Biochemist: The target is a STAS/SEC14 domain-containing protein from Pseudoalteromonas.

Target sequence: MREHGNFEMYIKGQTIVVDAMGAWNLETALRWSDEYQKNVHLLAGKPWACLVNLTQFELLVPEAWAHIKRYSQWSNEQNQQYEAVVCGASYQQALVEMIHEAIPNVDTQIFLNLGDAKSWLAHKGMFYEQ

Starting nanobody, numbered sequentially: QVQLQESGGGLVQPGGSLRLSCAASGSDLKIEMAGWYRQAPGKQREPVAISLGEKYIKYAEPVKGRFTISRDNAQNKVYLQMNSLKPEDTAVYYCWLILASSFPVSWGQGTQVTVSS

Co-folded model of the target and the binder:
């Protein structure tokens, strides 16, 4: 099946930045986990963080959800220290809370806007503005 | 491994109602997420309703106000009450769930709903 939905992912310092868009099927989640795993391997020798922007994210199929939860639990054991998630809707917050419950080693927070999320990570030493 | 069995489908006239039931086999199940998908002939499977945790419910736009998802966690059942049915609701309806203790999505085998004028 073709990918539905999309994301952009890159490293900035010790932080993996993800911008997720649309409604994800399993194929999109599989590409996400491939890229995520590679980026985690690059950073996990030291503490690292994740910044996730869900403001353009809609839904995902159940298998994509299960897949994302699996890799979040994996990364919980890979020296992740912080995760900031920007949500635009209450259902996104509910999904994220379920993920964050499964990664107890990580200091997690949900934000309503990207600026606050960046500021929080900057305060933790994990994000710097240009 | 959890097995799901849908029931309650059938043939109904436009404007009619059906209640779909999905029974999960097993003991001490803690359902994290549950929902219904449907697949009409020649179309891709599409979401109908989703229940996240115990309180958050989201419906697909074409079914809002007509369909109601509910759960009976004590009986390990998920329901879909379908009112004001239209011919475009004709599809095989699949229940699914994700358990708190498990990663794989469990899918039912589907139940046919046919709305015929």
């Amino acid at each position: 099946m073709r990918e539905h939905g999309n994301f952009e992912m890159y490293i900035k310092g010790q932080t993996i930045v993800v911008d997720a868009m649309g409604a994800w099927n399993l194929e999109t989640a599989l590409r996400w986990s491939d890229e995520y795993q590679k980026n985690v391997h690059l950073l996990a020798g030291k503490p690292w963080a994740c910044l996730v922007n869900l403001t353009q994210f809609e839904l995902l199929v159940p298998e994509a959800w299960a897949h994302i939860k699996r890799y979040s639990q994996w990364s919980n054991e890979q020296n992740q220290q912080y995760e900031a998630v920007v949500c635009g809707a209450s259902y996104q917050q509910a999904l994220v809370e379920m993920i964050h419950e499964a990664i107890p080693n990580v200091d997690t927070q949900i934000f309503l806007n990207l600026g606050d999320a960046k500021s929080w990570l900057a305060h933790k030493g994990m994000f710097y503005e240009q | 491994q959890v097995q799901l069995q849908e029931s309650g489908g059938g043939l109904v006239q436009p404007g009619g109602s059906l209640r779909l039931s999905c029974a999960a086999s097993g003991s001490d199940l803690k359902i994290e997420m549950a929902g219904w998908y449907r697949q009409a002939p020649g179309k891709q499977r599409e979401p109908v309703a989703i229940s996240l945790g115990e309180k958050y419910i989201k419906y697909a736009e074409p079914v809002k106000g007509r369909f109601t998802i509910s759960r009976d966690n004590a009986q390990n059942k998920v329901y879909l009450q379908m009112n004001s049915l239209k011919p475009e609701d004709t599809a095989v309806y699949y229940c699914w769930l994700i358990l708190a203790s498990s990663f794989p999505v469990s899918w039912g085998q589907g139940t046919q709903v046919t709305v015929s004028s």

Structural biologist: All structures and binding outcomes here are predicted by a computer model, not measured.

Biochemist: The first trial makes Y56G in the nanobody's CDR2 and I98K in CDR3. What happens?

Structural biologist: The calculation strongly disfavors it and finds no reliable pose. Y56 only grazes target S90 and Y91, while I98 packs against target P62. Burying a charge on that nonpolar ring could be costly, though glycine may also loosen CDR2. The starting design remains the reference.

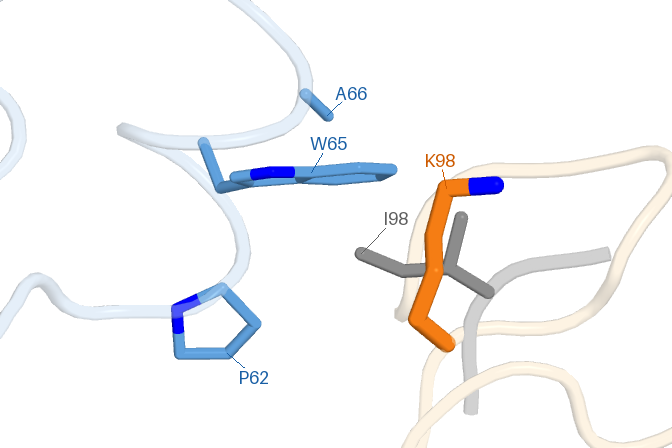
I98K near target P62, W65 and A66, with the old side chain gray, the new one orange and target residues blue. In every panel, a dashed line is a polar contact in that particular model; some don't hold up in repeat predictions, and the text doesn't count them.

Biochemist: What about A100R and P104D, both in CDR3?

Structural biologist: This pair is favored by the calculation and becomes the reference. Alanine hardly reaches target K69, and proline has no steady contact. Now R100 forms a salt bridge with target E101, and D104 another with target R70. Binder L99, R100 and S102 gain backbone hydrogen bonds to K69, and binder E32 hydrogen-bonds to target W65. Complementary charges plausibly settle the loop, but the credit is shared.

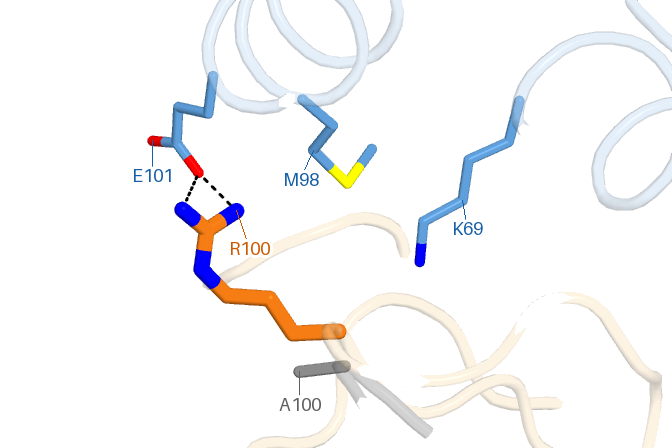
A100R with target K69, M98 and E101.

Biochemist: Next come E32R in CDR1 and I98N.

Structural biologist: That design is far less likely to bind, by the model, with no trustworthy pose. Arginine replaces E32's salt bridge to target K69 with possible repulsion, and asparagine puts a polar group where I98 packs on target P62 and W65. Either could be responsible.

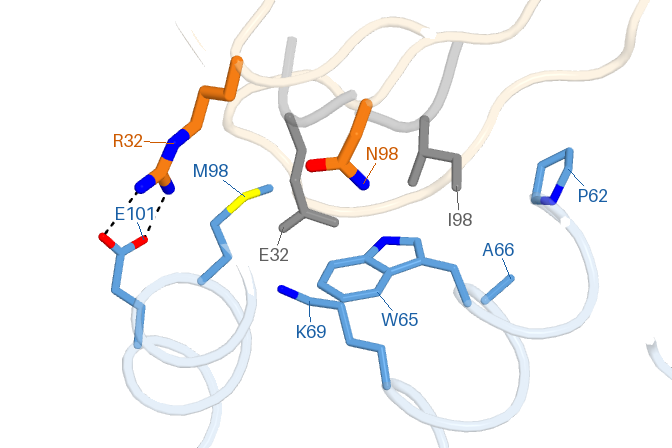
E32R and I98N among target P62, W65, K69 and M98.

Biochemist: And Y56N with S102T?

Structural biologist: The prediction is essentially unchanged, so the reference stays. Position 56 trades packing on target Y91 for A94. Binder residue 102 moves its backbone hydrogen bond from target K69 to R70, and binder L99 and R100 lose theirs to K69. This rearrangement appears tolerable.

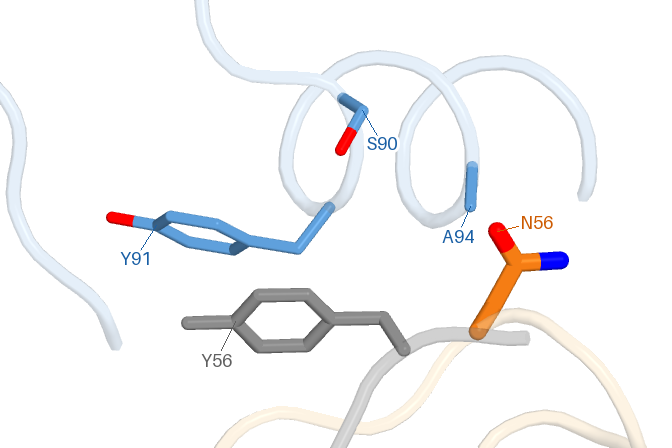
Y56N beside target S90, Y91 and A94.

Biochemist: How do S102G and D104L fare?

Structural biologist: They are heavily disfavored, and the model cannot place the nanobody with confidence. Leucine cannot keep D104's salt bridge to target R70. Glycine could still make S102's backbone hydrogen bond to target K69, but may leave the loop too flexible.

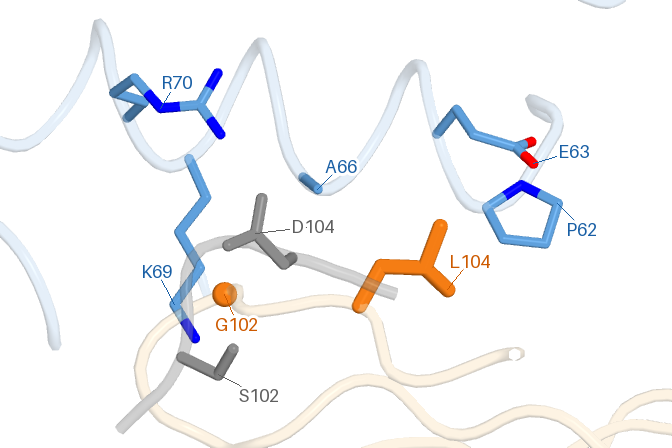
D104L and S102G laid onto the earlier design's pose, near target A66, K69 and R70.

Biochemist: Suppose we take E32W and F103T.

Structural biologist: By the model, binding becomes more likely, and this is the new reference. W32 gives up glutamate's bonds to target K69 and W65, but still packs on K69 and M98, reaches target I99 and hydrogen-bonds to the M98 backbone. A large ring with a hydrogen-bond donor seems suited to that largely nonpolar patch.

T103 keeps phenylalanine's packing on target K69 and R70 and its backbone bond to R70, losing Q73. Binder I98 shifts from target P62 to A66. Neither substitution is tested alone.

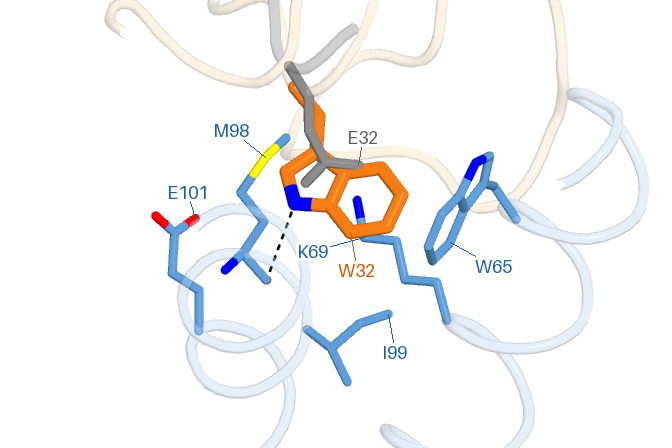
E32W against target W65, K69, M98 and I99.

Biochemist: What do L52S in CDR2 and D104N do?

Structural biologist: The calculation disfavors them. L52 packs on target L95, whereas serine touches target M98, and binder M33 loses its contact with M98. In this reference D104 only skims target A66 and R70, as does asparagine. Thinner hydrophobic packing is a plausible cause, though the lost charge may matter.

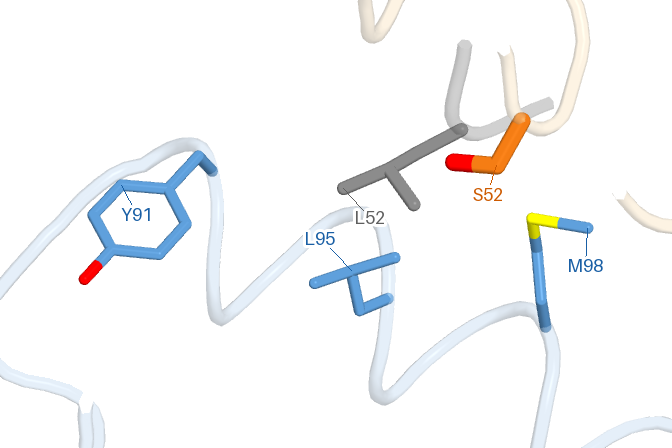
L52S near target Y91, L95 and M98.

Biochemist: Then L99Y with D104W?

Structural biologist: Binding is less likely, by the model. Y99 retains the backbone hydrogen bond to target K69, and W104 brushes target A66 and R70 as lightly as aspartate does. The contacts don't explain the decline.

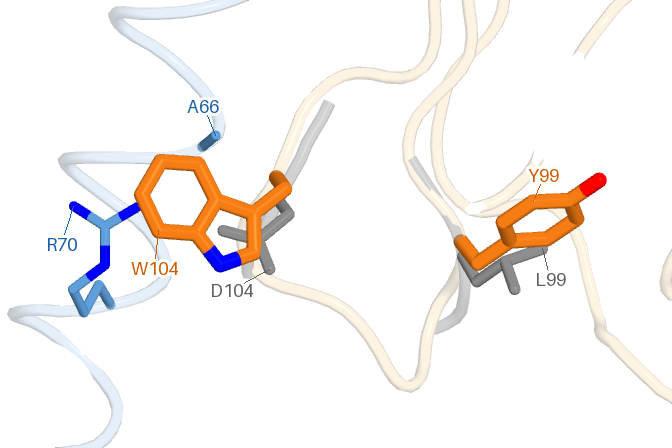
D104W and L99Y, with target A66 and R70.

Biochemist: How about two valines in CDR2, Y56V and K58V?

Structural biologist: The calculation has no real preference, and the reference stands. V56 keeps target A94 and exchanges S90 for Y91, while V58 rests on target L59 as lysine does. Neither the ring nor the charge seems essential here.

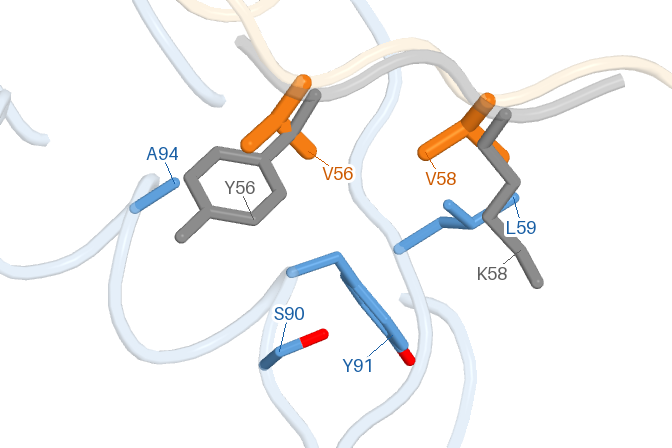
Y56V and K58V beside target L59, S90, Y91 and A94.

Biochemist: What follows from Y56R and R100S?

Structural biologist: The pair is disfavored. R56 holds on to target A94 but leaves S90. Serine keeps the backbone bond to target K69 but loses the salt bridge to target E101, and binder W32 loses its bond to the target M98 backbone. Since position 56 accepts other changes, I suspect the missing arginine at 100.

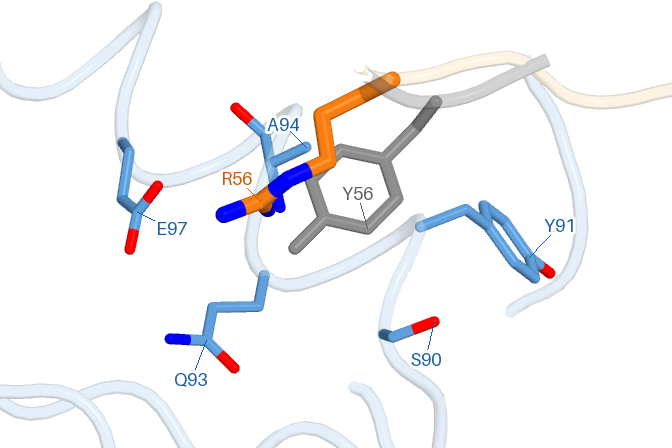
Y56R near target S90, Y91, A94 and E97.

Biochemist: Now L52I, with W96Y in CDR3.

Structural biologist: These make binding much less likely, by the model. I52 keeps target L95 and adds A94, and Y96 still packs on target P62. Elsewhere, binder W32's hydrogen bond and M33's packing with target M98 both vanish, and binder I98 slides from target A66 to P62. Even conservative changes of shape may reseat the interface.

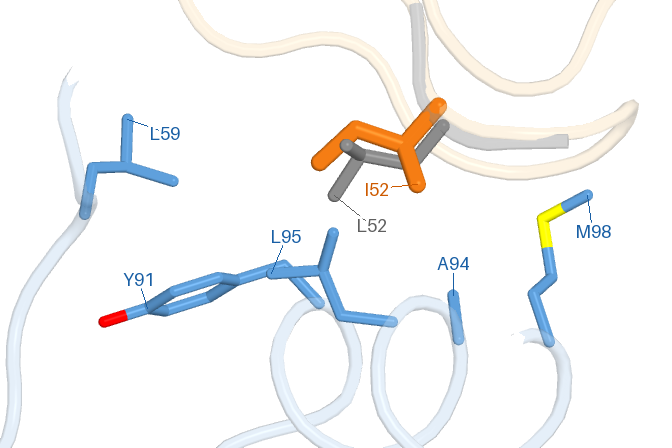
L52I among target L59, A94, L95 and M98.

Biochemist: What if W32E restores the glutamate, alongside R100P?

Structural biologist: The calculation disfavors that by a wide margin. E32 regains its bonds to target W65 and K69, but lacks tryptophan's hold on target I99 and the M98 backbone. P100 retains a backbone bond to K69 but cannot pair with target E101. Both changes undo features of earlier gains.

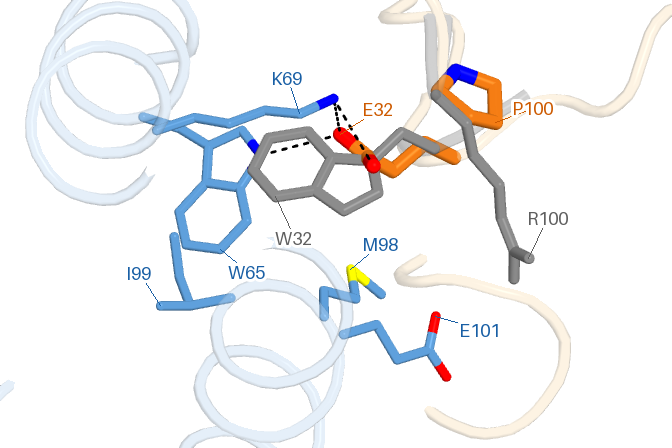
W32E and R100P with target W65, K69, M98, I99 and E101.

Biochemist: And W32M together with K58L?

Structural biologist: It is about as likely to bind as the reference, by the model, and is not carried forward. M32 packs on target W65 and M98, giving up K69, I99 and the hydrogen bond. L58 keeps target L59 and adds Y91. Nonpolar bulk may suffice at 32, or leucine may offset a loss.

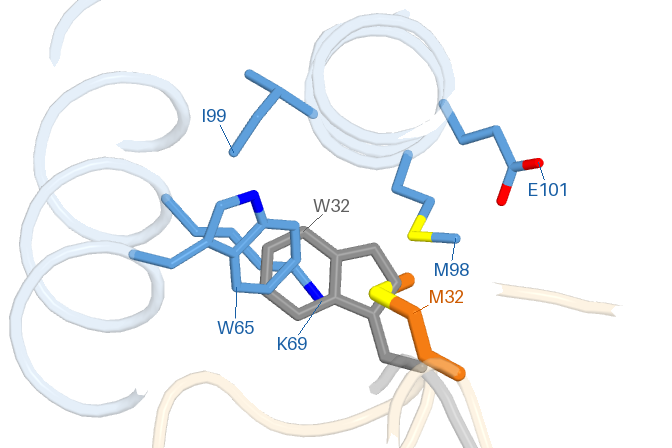
W32M beside target W65, K69, M98 and I99.

Biochemist: How does CDR3 respond to S101G and T103S?

Structural biologist: The variant is disfavored by the calculation. Binder residue 101 scarcely meets target K69 either way. S103 keeps its contacts with target R70 and gains a hydrogen bond to Q73, but stops packing on K69. Threonine's methyl group may be useful, or glycine may slacken the loop.

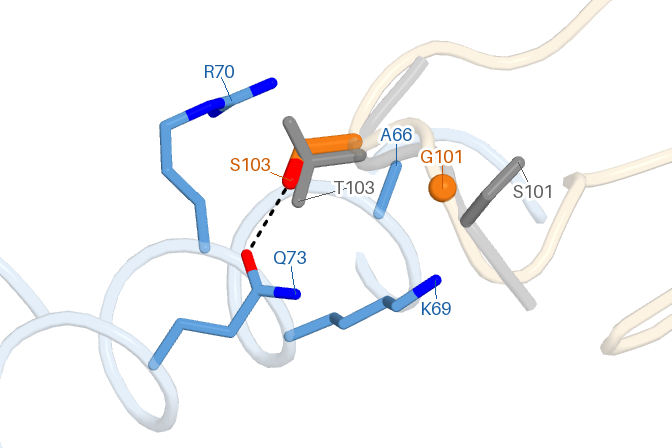
T103S and S101G near target K69, R70 and Q73.

Biochemist: Consider W32Q and L52Y.

Structural biologist: The model rates this less likely to bind. Q32 hydrogen-bonds to target W65 and K69 and packs on W65 and M98, but loses target I99 and the M98 backbone bond. Y52 adds target L59 to L95, while framework W107 loses its hydrogen bond to target E63. The new contacts apparently don't compensate.

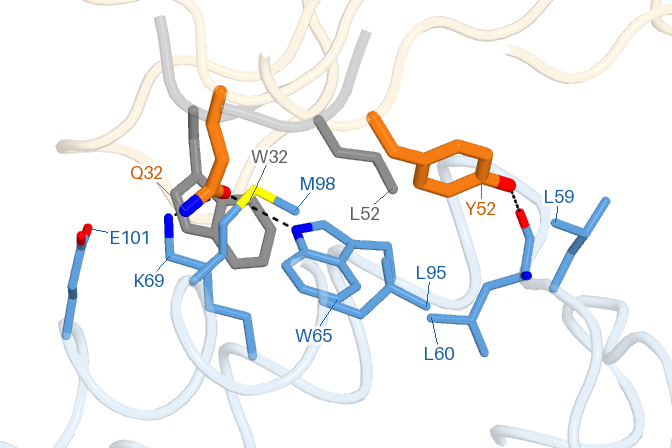
W32Q and L52Y among target L59, W65, K69, L95 and M98.

Biochemist: What about M33G in CDR1 with R100K?

Structural biologist: They are strongly disfavored. Glycine abandons M33's packing on target W65 and M98, probably leaving a gap. Lysine, although positive, keeps only the backbone bond to target K69, without the salt bridge to E101. Binder W32, K58 and I98 also lose contacts.

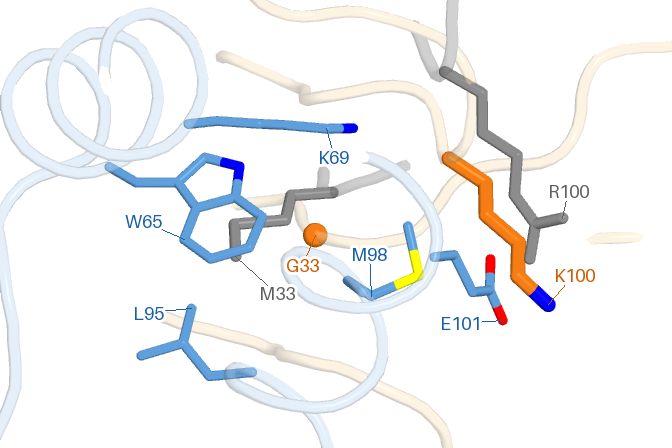
R100K and M33G with target W65, K69, M98 and E101.

Biochemist: And I98Q plus D104V?

Structural biologist: Predicted binding becomes far less likely. I98 packs on target W65 and A66, but glutamine keeps only A66, and V104 barely reaches that same residue. Binder W32 loses its hydrogen bond, and T103 its packing on target K69. A polar amide probably fits poorly in isoleucine's place.

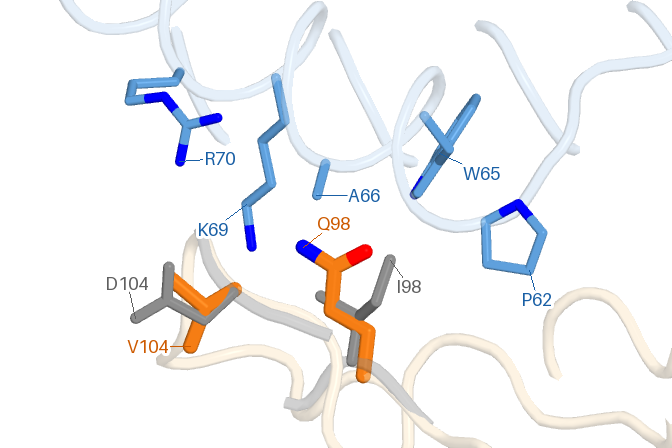
I98Q and D104V near target W65, A66 and R70.

Biochemist: How do I98T and D104Y compare with the reference?

Structural biologist: The calculation sharply disfavors them. Neither new side chain makes a steady target contact, and binder W32's hydrogen bond and M33's packing with target M98 disappear. Threonine is branched like isoleucine, but perhaps too small and polar, although the change at 104 could contribute.

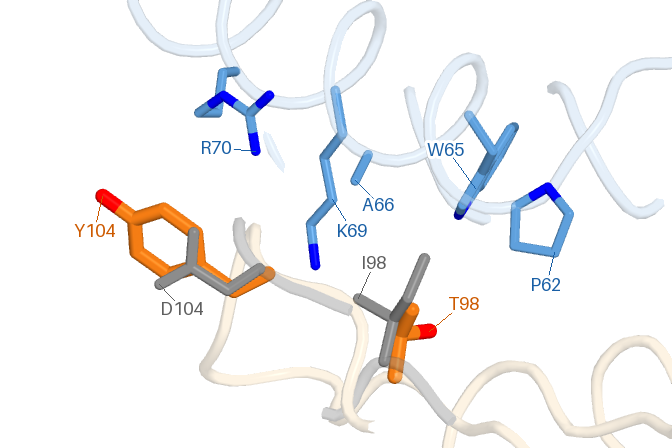
I98T and D104Y beside target P62, W65, A66 and R70.

Biochemist: Which design comes out best overall?

Structural biologist: The one carrying E32W, A100R, F103T and P104D. It is far more likely to bind than the start, by the model, and its predicted interface is moderately confident.

Final sequence: QVQLQESGGGLVQPGGSLRLSCAASGSDLKIWMAGWYRQAPGKQREPVAISLGEKYIKYAEPVKGRFTISRDNAQNKVYLQMNSLKPEDTAVYYCWLILRSSTDVSWGQGTQVTVSS

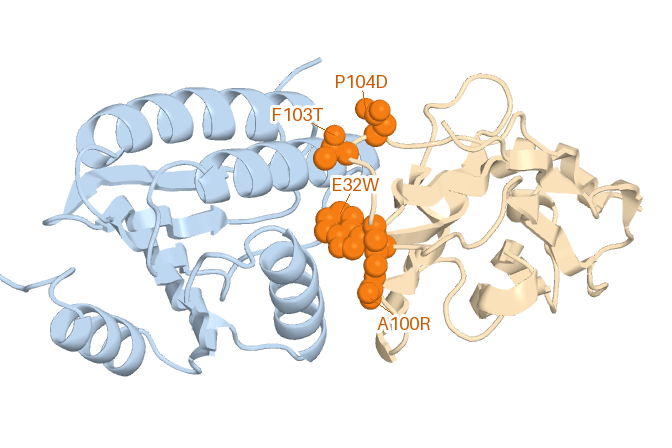
The final complex, target pale blue and binder pale orange, with side chains that differ from the start as orange spheres.

Biochemist: So what does this target want from a binder?

Structural biologist: The predictions favor nonpolar packing on its helices, bordered by polar contacts. Binder W32, M33, L52 and I98 cover target W65, A66, L95, M98 and I99. Position 32 suits tryptophan or possibly methionine, 33 methionine, 52 leucine and 98 isoleucine. Binder Y37, W96, V105 and W107 surround target P62, with W107 also hydrogen-bonding to E63.

In CDR3, the predictions favor arginine at 100 to reach target E101, threonine at 103, and a backbone that hydrogen-bonds to target K69 and R70. Aspartate at 104 is worth keeping despite its faint final contacts, since every variant replacing it is disfavored. Binder positions 56 and 58 are more forgiving.

They argue against polar or charged residues at binder 98, reshaping 52 or 96, removing R100, and introducing glycine into the contact loops. Because substitutions always come in pairs, each single-position preference remains an inference.